A lysine in one of the target's loops stands out at this binding site, with aromatic, polar and acidic side chains of the binder gathered around it. The target is a CHRD domain-containing protein from a Chitinophagaceae bacterium, possibly just one domain of it, and the binder is a nanobody. Every structure and binding outcome here is a computed prediction, and nothing has been measured.

Target sequence: MSSRLFTPFNIFKSGVIRVLAFASISLSMATGCSKDDQLTLRNEEFPITAVAGSGVSGTVFIAENLDSTFTITVKLNSTVKDTVHIMNIYNSGQSGNADISVKLVDIIGTGSAAIGETKNITQIIQNTGNYESVNYDEVLRNSKTLKVFYSKNQPDSLIAMATVGR

Starting nanobody: QVQLQESGGGLVQAGGSLRLSCAASGSISSFYYTGWYRQAPGKQRELVAVITEDQIYIADSVKGRFTISRDNAKNTVYLQMDSLRPEDTAVYYCNATYVGGIYPDYWGQGTQVTVSS

Folding the sequences together gives this model.
Amino acid sequence: MSSRLFTPFNIFKSGVIRVLAFASISLSMATGCSKDDQLTLRNEEFPITAVAGSGVSGTVFIAENLDSTFTITVKLNSTVKDTVHIMNIYNSGQSGNADISVKLVDIIGTGSAAIGETKNITQIIQNTGNYESVNYDEVLRNSKTLKVFYSKNQPDSLIAMATVGR
Amino acid sequence: QVQLQESGGGLVQAGGSLRLSCAASGSISSFYYTGWYRQAPGKQRELVAVITEDQIYIADSVKGRFTISRDNAKNTVYLQMDSLRPEDTAVYYCNATYVGGIYPDYWGQGTQVTVSS
Repeated sequence: MSSRLFTPFNIFKSGVIRVLAFASISLSMATGCSKDDQLTLRNEEFPITAVAGSGVSGTVFIAENLDSTFTITVKLNSTVKDTVHIMNIYNSGQSGNADISVKLVDIIGTGSAAIGETKNITQIIQNTGNYESVNYDEVLRNSKTLKVFYSKNQPDSLIAMATVGR
Repeated sequence: QVQLQESGGGLVQAGGSLRLSCAASGSISSFYYTGWYRQAPGKQRELVAVITEDQIYIADSVKGRFTISRDNAKNTVYLQMDSLRPEDTAVYYCNATYVGGIYPDYWGQGTQVTVSS
């Protein structure tokens, strides 16, 4: 699962244009050829661990997009029925509203597994409360905490968490 | 800024029907998640139904009696409530959420539904 060194962005010189503009080349796959002209989009995954015996666990994926945005996908292995789970990534170990870096899309709790995808992120809120334009590398630069809460009605009831980034 | 306006509440006899509407205003015309919640006197607000681009979820307490739908052209979400019971008496709130990680949830002011026995 280690992320590989991103192949040089020869996208517009030789590789990147062929990844998505040319359809005949599947470049979303990891390749063994690091000097390939093709763009290799990066991703990282981190485990989401149940808290307080909630039984809610899963995986969060952070994926680079071609346009320098990134996508955060949360897959929960189980959810709590009749809830809407709110999820946030925090700049520090704190959970106050001022510490939210990214508000993630809510996951409808059906009692079964579910996926929530927050696409095409261009900005996060940094520790000072200011919005900052960021890319894949910058969102992963510092360790952050993803937290999953029981419901919009109980937004302080933590049921799962992950450490995201390095 | 988006504002949500509920309508369609009122007094109805048990066994009757109502249709609630939630219309959005402002500069943003689409939602990724929309839902209905209700709060009876002295109780916590509870989920009733949610609609997304891909899914519909109806809470067990109202499954088979309530349906949710969305008209994207009118930027309006509907809750059709059939076979109403006195325990459905509550203030019904519309909720909407955008994807993108930095926008807050939006809530309407609520519309009263009262079901008499």

Numbering runs sequentially along each chain and follows no antibody scheme. The lysine is the target's Lys152, which meets the nanobody's Tyr37, Asn95, Thr97, Asp105 and Trp107. Nearby, the nanobody's CDR3 loop lies along target Lys103, while CDR2 and the framework cover a patch around target Lys81, Asp82 and Ile108. Each candidate makes its changes to the running best, initially the starting nanobody, and is compared with it.

Problem: What happens on changing tyrosine 57 to lysine in CDR2 and valine 99 to leucine in CDR3?

Solution: The predicted effect is strongly negative, with no reliable binding pose. Tyr57 hydrogen-bonds to target Asp82, including its backbone, and packs against Asp82, Ile108 and Thr110, whereas Val99 only grazes target Val105. Lysine could pair with an aspartate but lacks the flat ring, a plausible cause that this double change cannot isolate.

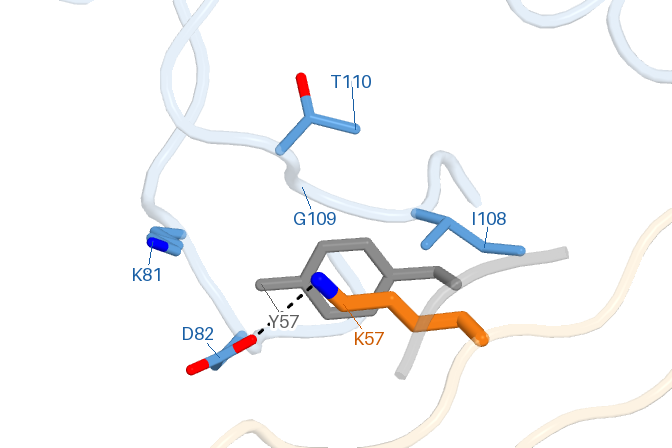
Tyrosine 57 to lysine near target Asp82, Ile108 and Thr110, with the old side chain gray, the new one orange and target residues blue. These views use one predicted model apiece and draw its polar contacts as dashes; the text goes by what most predictions agree on, which may be fewer bonds.

Problem: How does tyrosine 57 to serine fare together with tyrosine 103 to arginine in CDR3?

Solution: The modelled interface deteriorates sharply, and the nanobody cannot be placed with confidence. Serine keeps a hydroxyl but is probably too short to reach target Asp82 or cover Ile108. The nanobody's Tyr103 has little contact to lose, merely brushing target Lys103.

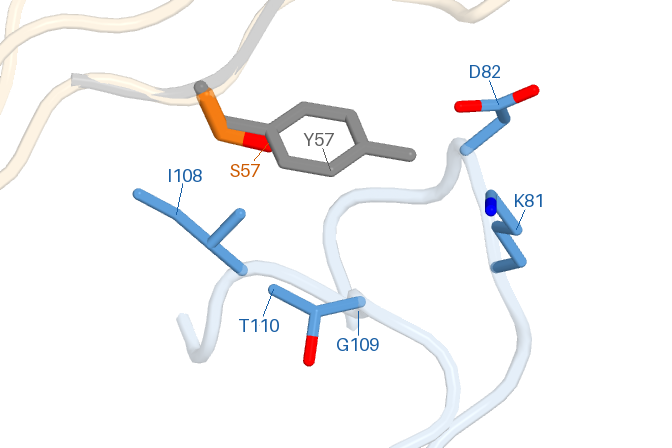
Tyrosine 57 to serine, laid onto the earlier pose, near target Asp82, Ile108 and Thr110.

Problem: What does aspartate 105 to tyrosine, in CDR3, do?

Solution: It is predicted to impair binding severely, leaving no dependable pose. Asp105 forms salt bridges with target Lys103 and Lys152, though it also sits near the like charge of target Asp106. A bulky neutral ring removes both attraction and repulsion, and the result suggests that the attraction matters more.

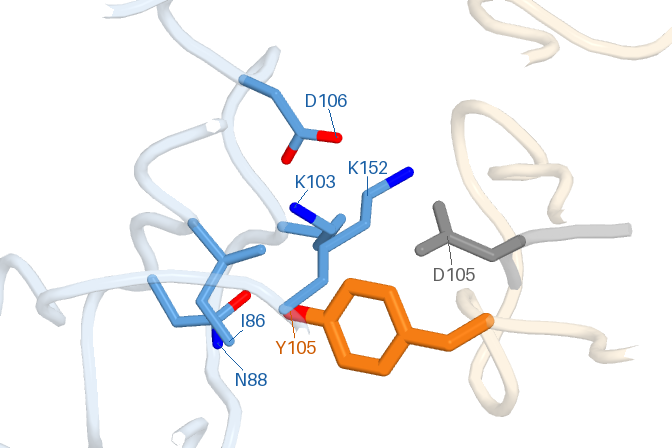
Aspartate 105 to tyrosine among target Lys103, Asp106 and Lys152.

Problem: What about tyrosine 103 to arginine by itself?

Solution: The predicted effect is neutral, and the running best stays. Arginine, like tyrosine, only skims target Lys103. This points to serine 57 as the likely trouble in the earlier pairing.

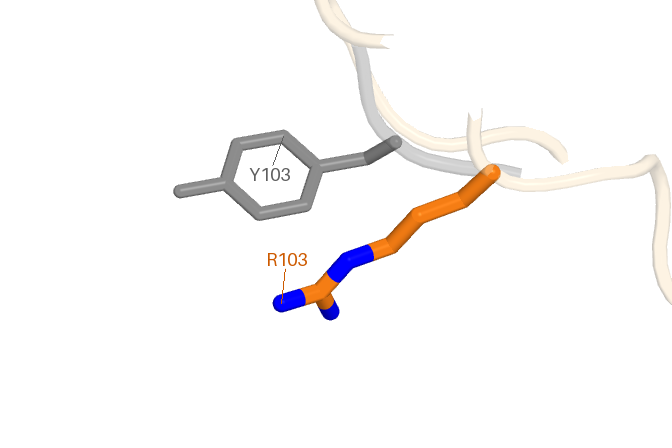
Tyrosine 103 to arginine, with no target residue close enough to be drawn.

Problem: What follows from valine 99 to isoleucine?

Solution: The modelled interface is about as good as before, and the change is not kept. Valine's faint touch on target Val105 gives way to no lasting contact, so this position seems to contribute little here.

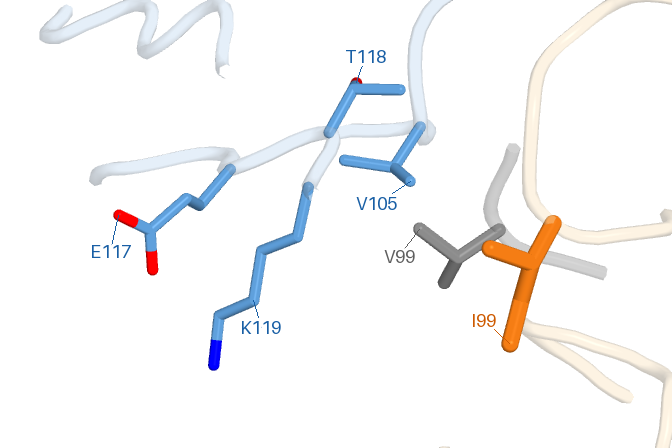
Valine 99 to isoleucine near target Val105, Glu117, Thr118 and Lys119.

Problem: How does the nanobody respond to tyrosine 57 to isoleucine?

Solution: The predicted effect is large and negative, and no convincing pose emerges. Isoleucine is hydrophobic enough for target Ile108, but its side chain cannot hydrogen-bond to Asp82 and has no ring to spread over the patch. As a lone change, it shows how much the model depends on Tyr57.

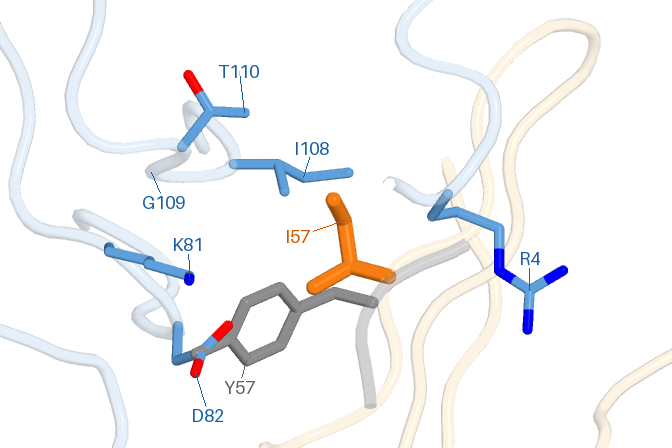
Tyrosine 57 to isoleucine beside target Asp82, Ile108 and Thr110.

Problem: What comes of tyrosine 57 to phenylalanine with alanine 59 to proline, both in CDR2?

Solution: The pair is predicted to impair binding greatly, and the pose becomes uncertain. Phenylalanine keeps the ring but lacks a hydroxyl to offer target Asp82. Ala59 only grazes that aspartate, yet proline could distort the backbone, so either change may be responsible.

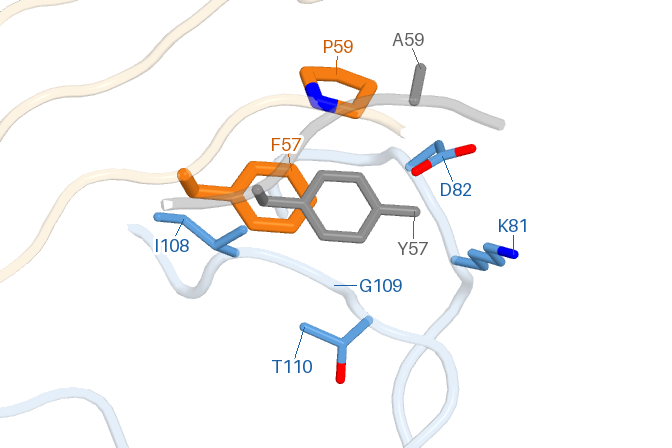
Tyrosine 57 to phenylalanine and alanine 59 to proline near target Lys81, Asp82 and Ile108.

Problem: What is the effect of tyrosine 57 to leucine with glycine 100 to tyrosine in CDR3?

Solution: The modelled interface deteriorates, and the pose shifts. Leu57 still packs on target Ile108 but loses Asp82 and Thr110. Position 100 trades light contact with target Lys103 and Thr118 for light contact with Lys119, and the nanobody's Asp105 now packs against Lys152. These additions apparently do not repay the lost hydrogen bonds.

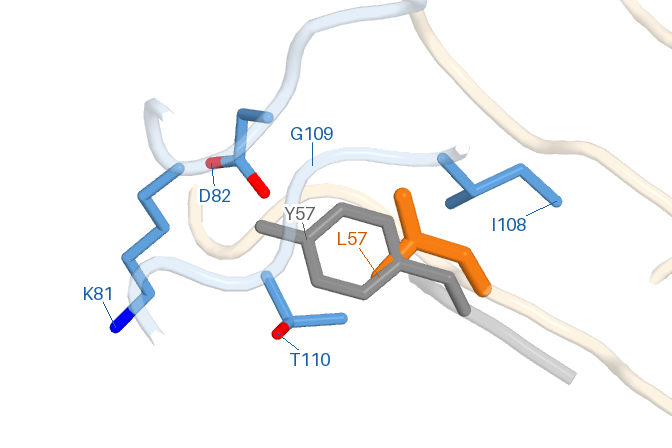
Tyrosine 57 to leucine near target Asp82, Ile108 and Thr110.

Problem: And if tyrosine 57 to leucine comes with threonine 52 to asparagine, also in CDR2?

Solution: Predicted binding is greatly impaired, with no trustworthy placement. Leucine again cannot supply tyrosine's hydrogen bonds to target Asp82, and the more polar asparagine replaces a threonine at the edge of target Ile108. Leucine is not tested alone, so the shares of the damage are unknown.

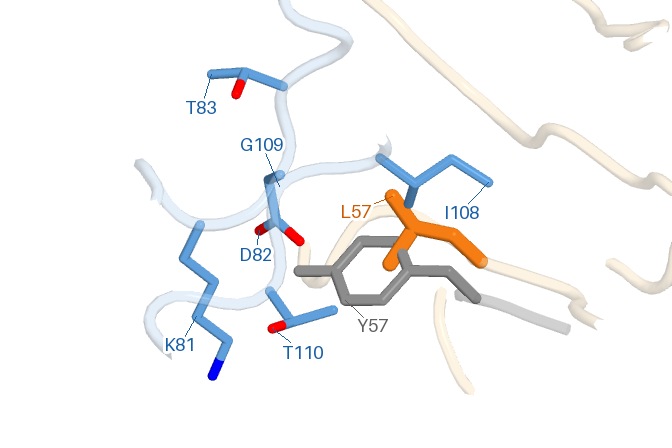
Tyrosine 57 to leucine near target Asp82, Thr83, Ile108 and Thr110.

Problem: What does threonine 97 to tyrosine, in CDR3, bring?

Solution: The modelled interface improves greatly, and this candidate becomes the running best. Thr97 hydrogen-bonds to target Lys152, whereas Tyr97 bonds to the backbone of target Leu104 and Asp106 and packs on Val105 and Asp106. The nanobody's Gly101 loses its backbone bond with target Lys103, and Asp105 loses its salt bridge to the same lysine. A long ring with a polar tip seems to suit this loop's exposed backbone well enough to outweigh those losses.

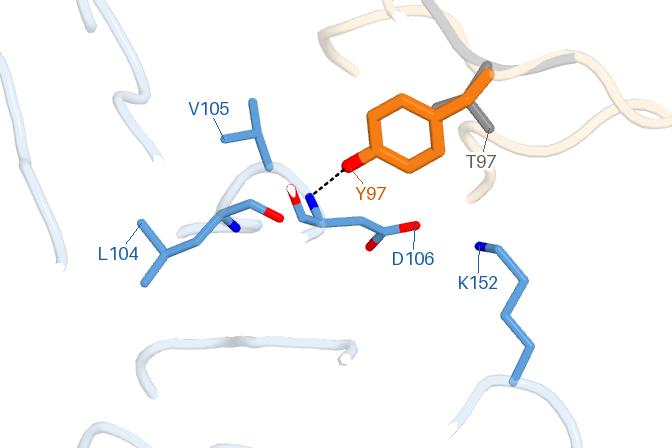
Threonine 97 to tyrosine, with the old binder laid onto the new pose, beside target Leu104, Val105, Asp106 and Lys152.

Problem: With Tyr97 carried forward, what results from tyrosine 32 to leucine in CDR1 plus tyrosine 57 to tryptophan?

Solution: The predicted effect is strongly negative, and the model finds no secure pose. Tyr32's packing on target Val105 and Tyr57's hold on Asp82, Ile108 and Thr110 are disturbed together. Tryptophan is aromatic, but larger and with its hydrogen-bond donor differently placed. Its own effect cannot be separated here.

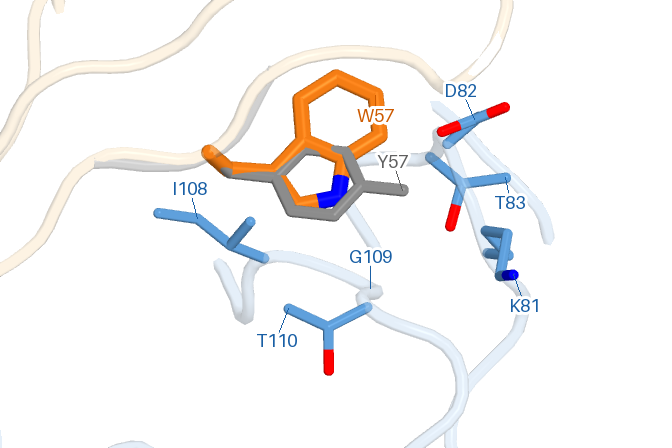
Tyrosine 57 to tryptophan, laid onto the earlier pose, near target Asp82, Ile108 and Thr110.

Problem: What does tyrosine 32 to leucine do alone?

Solution: It is predicted to impair binding heavily, again without a credible pose. Leucine is hydrophobic, but it may not reach target Val105 or support the nanobody's loops as the ring does. This change could account for the previous result without the tryptophan.

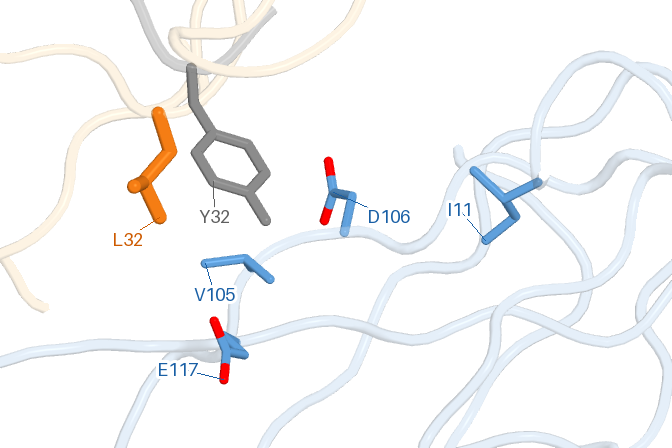
Tyrosine 32 to leucine near target Val105, Asp106 and Glu117.

Problem: How does threonine 52 to valine turn out?

Solution: The modelled interface deteriorates badly. Valine packs on target Ile108, which threonine only grazes, and the nanobody gains contacts with Lys152, Gln154 and Asp106. However, its Leu47 leaves target Asp82 and Thr83, and Tyr57 loses its bond to the Asp82 backbone. That patch may be loosening, though the contacts do not fully explain so large a drop.

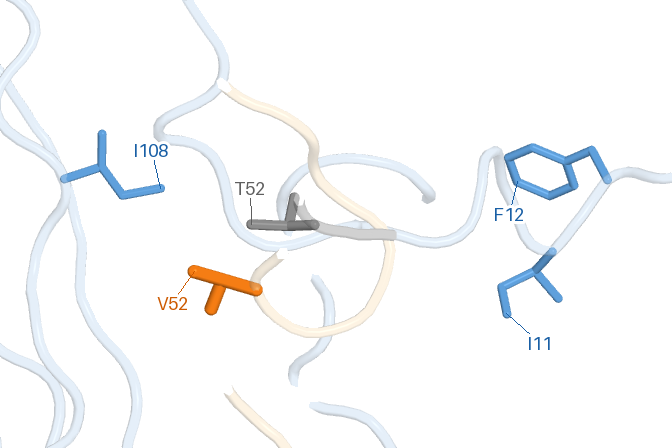
Threonine 52 to valine near target Ile11, Phe12 and Ile108.

Problem: What happens when tyrosine 32 to leucine is paired with tyrosine 33 to tryptophan in CDR1?

Solution: The predicted effect is negative and large. Leu32 loses target Val105 and makes no stable contact. Trp33 keeps Tyr33's packing on target Val84 and Asp106 but not its hydrogen bonds to Asp106 and Lys152, while the nanobody's Ile102 gains packing on Gln123. Since Leu32 is damaging alone, the tryptophan's cost is uncertain.

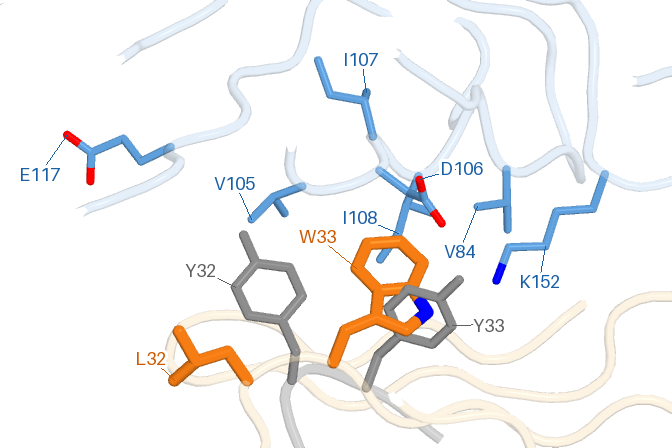
Tyrosine 33 to tryptophan and tyrosine 32 to leucine near target Val84, Val105, Asp106 and Lys152.

Problem: What is the outcome of tyrosine 97 to asparagine?

Solution: The change is predicted to impair binding. Asparagine only brushes target Lys103, Asp106 and Lys152, giving up tyrosine's backbone bonds and packing. The nanobody's Gly101 regains its bond with Lys103, and Tyr37 and Trp107 pack on Lys152, but polarity without reach appears insufficient at position 97.

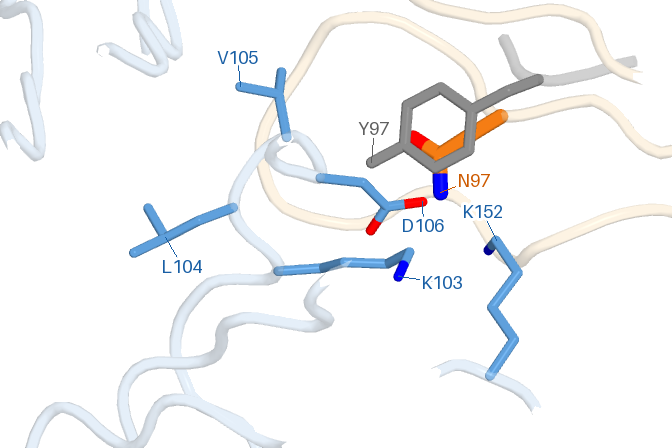
Tyrosine 97 to asparagine beside target Lys103, Leu104, Val105, Asp106 and Lys152.

Problem: How do tyrosine 97 to histidine and valine 99 to tryptophan fare together?

Solution: The modelled interface deteriorates steeply. His97 keeps the bond to target Leu104 and packing on Val105 but loses Asp106. Val99, which packs on Val105 in the running best, gives way to a tryptophan lying against target Lys119. The nanobody's Gly101, Tyr37 and Trp107 regain the same contacts as in the previous candidate, while Leu47 loses target Thr83. The smaller ring, the bulky tryptophan or both could be at fault.

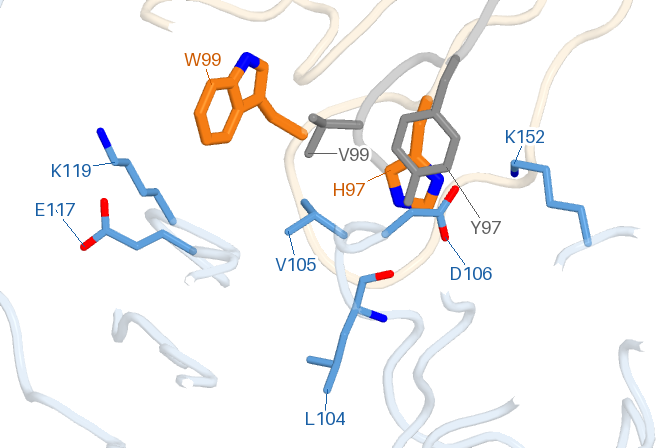
Tyrosine 97 to histidine and valine 99 to tryptophan near target Leu104, Val105, Asp106 and Lys119.

Problem: What does asparagine 95 to glutamine, in CDR3, do?

Solution: It is predicted to impair binding severely. Both amides make only slight contact with target Lys152. The nanobody's Gly101 recovers its bond with target Lys103, and Leu47 loses Thr83. These small differences do not explain the result, although the longer side chain may fit poorly.

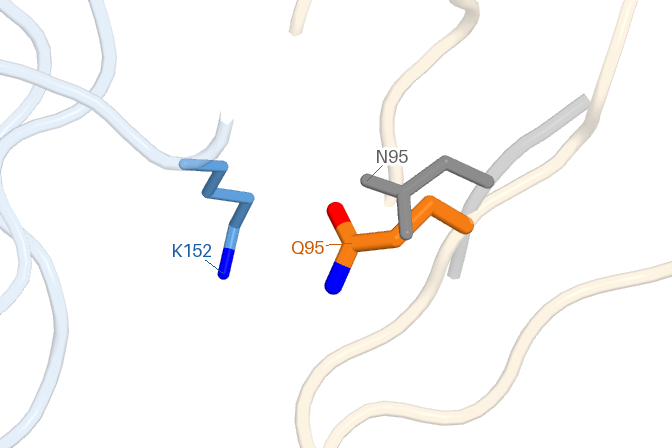
Asparagine 95 to glutamine beside target Lys152.

Problem: What comes of aspartate 54 to valine in CDR2 with glycine 101 to valine in CDR3?

Solution: The pair is predicted to improve binding and becomes the running best. Position 54 has no persistent target contact before or after. Gly101 only grazes target Lys103, whereas Val101 bonds to it backbone to backbone and packs on Gln123, Ile124, Ile125 and Tyr131. The nanobody's Tyr37 gains packing on Lys152 and Tyr97 a further bond to Asp106, while Tyr57 loses its bond to the Asp82 backbone. Filling a largely hydrophobic patch is the likeliest reason for the gain, but neither change is tested alone.

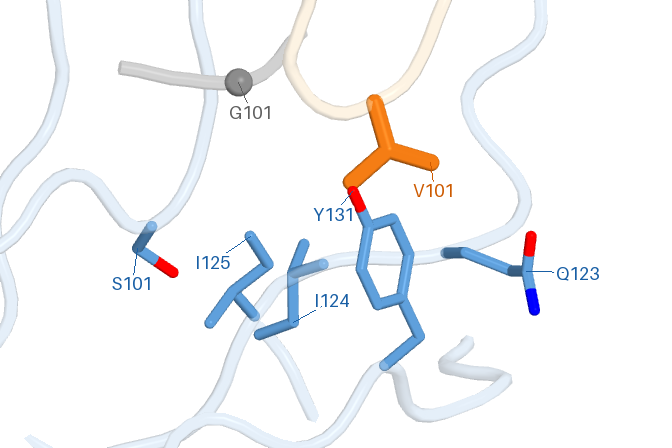
Glycine 101 to valine, with the old binder laid onto the new pose, against target Gln123, Ile124, Ile125 and Tyr131.

This last candidate is the best overall, carrying threonine 97 to tyrosine, aspartate 54 to valine and glycine 101 to valine. Its interface is modelled with confidence, and it is predicted to bind far better than the starting nanobody.

Final nanobody: QVQLQESGGGLVQAGGSLRLSCAASGSISSFYYTGWYRQAPGKQRELVAVITEVQIYIADSVKGRFTISRDNAKNTVYLQMDSLRPEDTAVYYCNAYYVGVIYPDYWGQGTQVTVSS

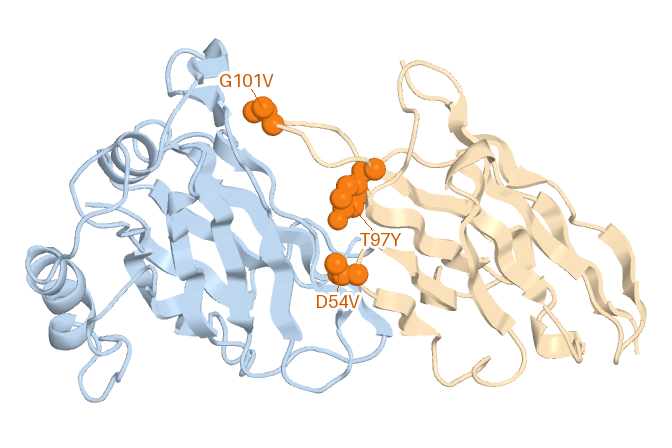
The whole final complex, with the target pale blue, the binder pale orange and side chains that differ from the start as orange spheres.

Against this target, the predictions favor tyrosines that combine packing with hydrogen bonding: binder Tyr57 over target Asp82, Ile108 and Thr110, and Tyr97 along the loop from Leu104 to Asp106. They also favor Tyr32 against target Val105, an acidic side chain at binder position 105 facing Lys152 and, with less certainty, a compact hydrophobic one at 101 against target Ile124, Ile125 and Tyr131. Binder position 103 tolerates arginine and position 99 isoleucine, at least in the starting design.

The predictions argue against trading those tyrosines for smaller or purely hydrophobic side chains, or giving up the charge of binder Asp105. They also favor leaving binder Thr52 and Asn95 alone, since even conservative changes at these lightly contacting positions carry a large predicted cost.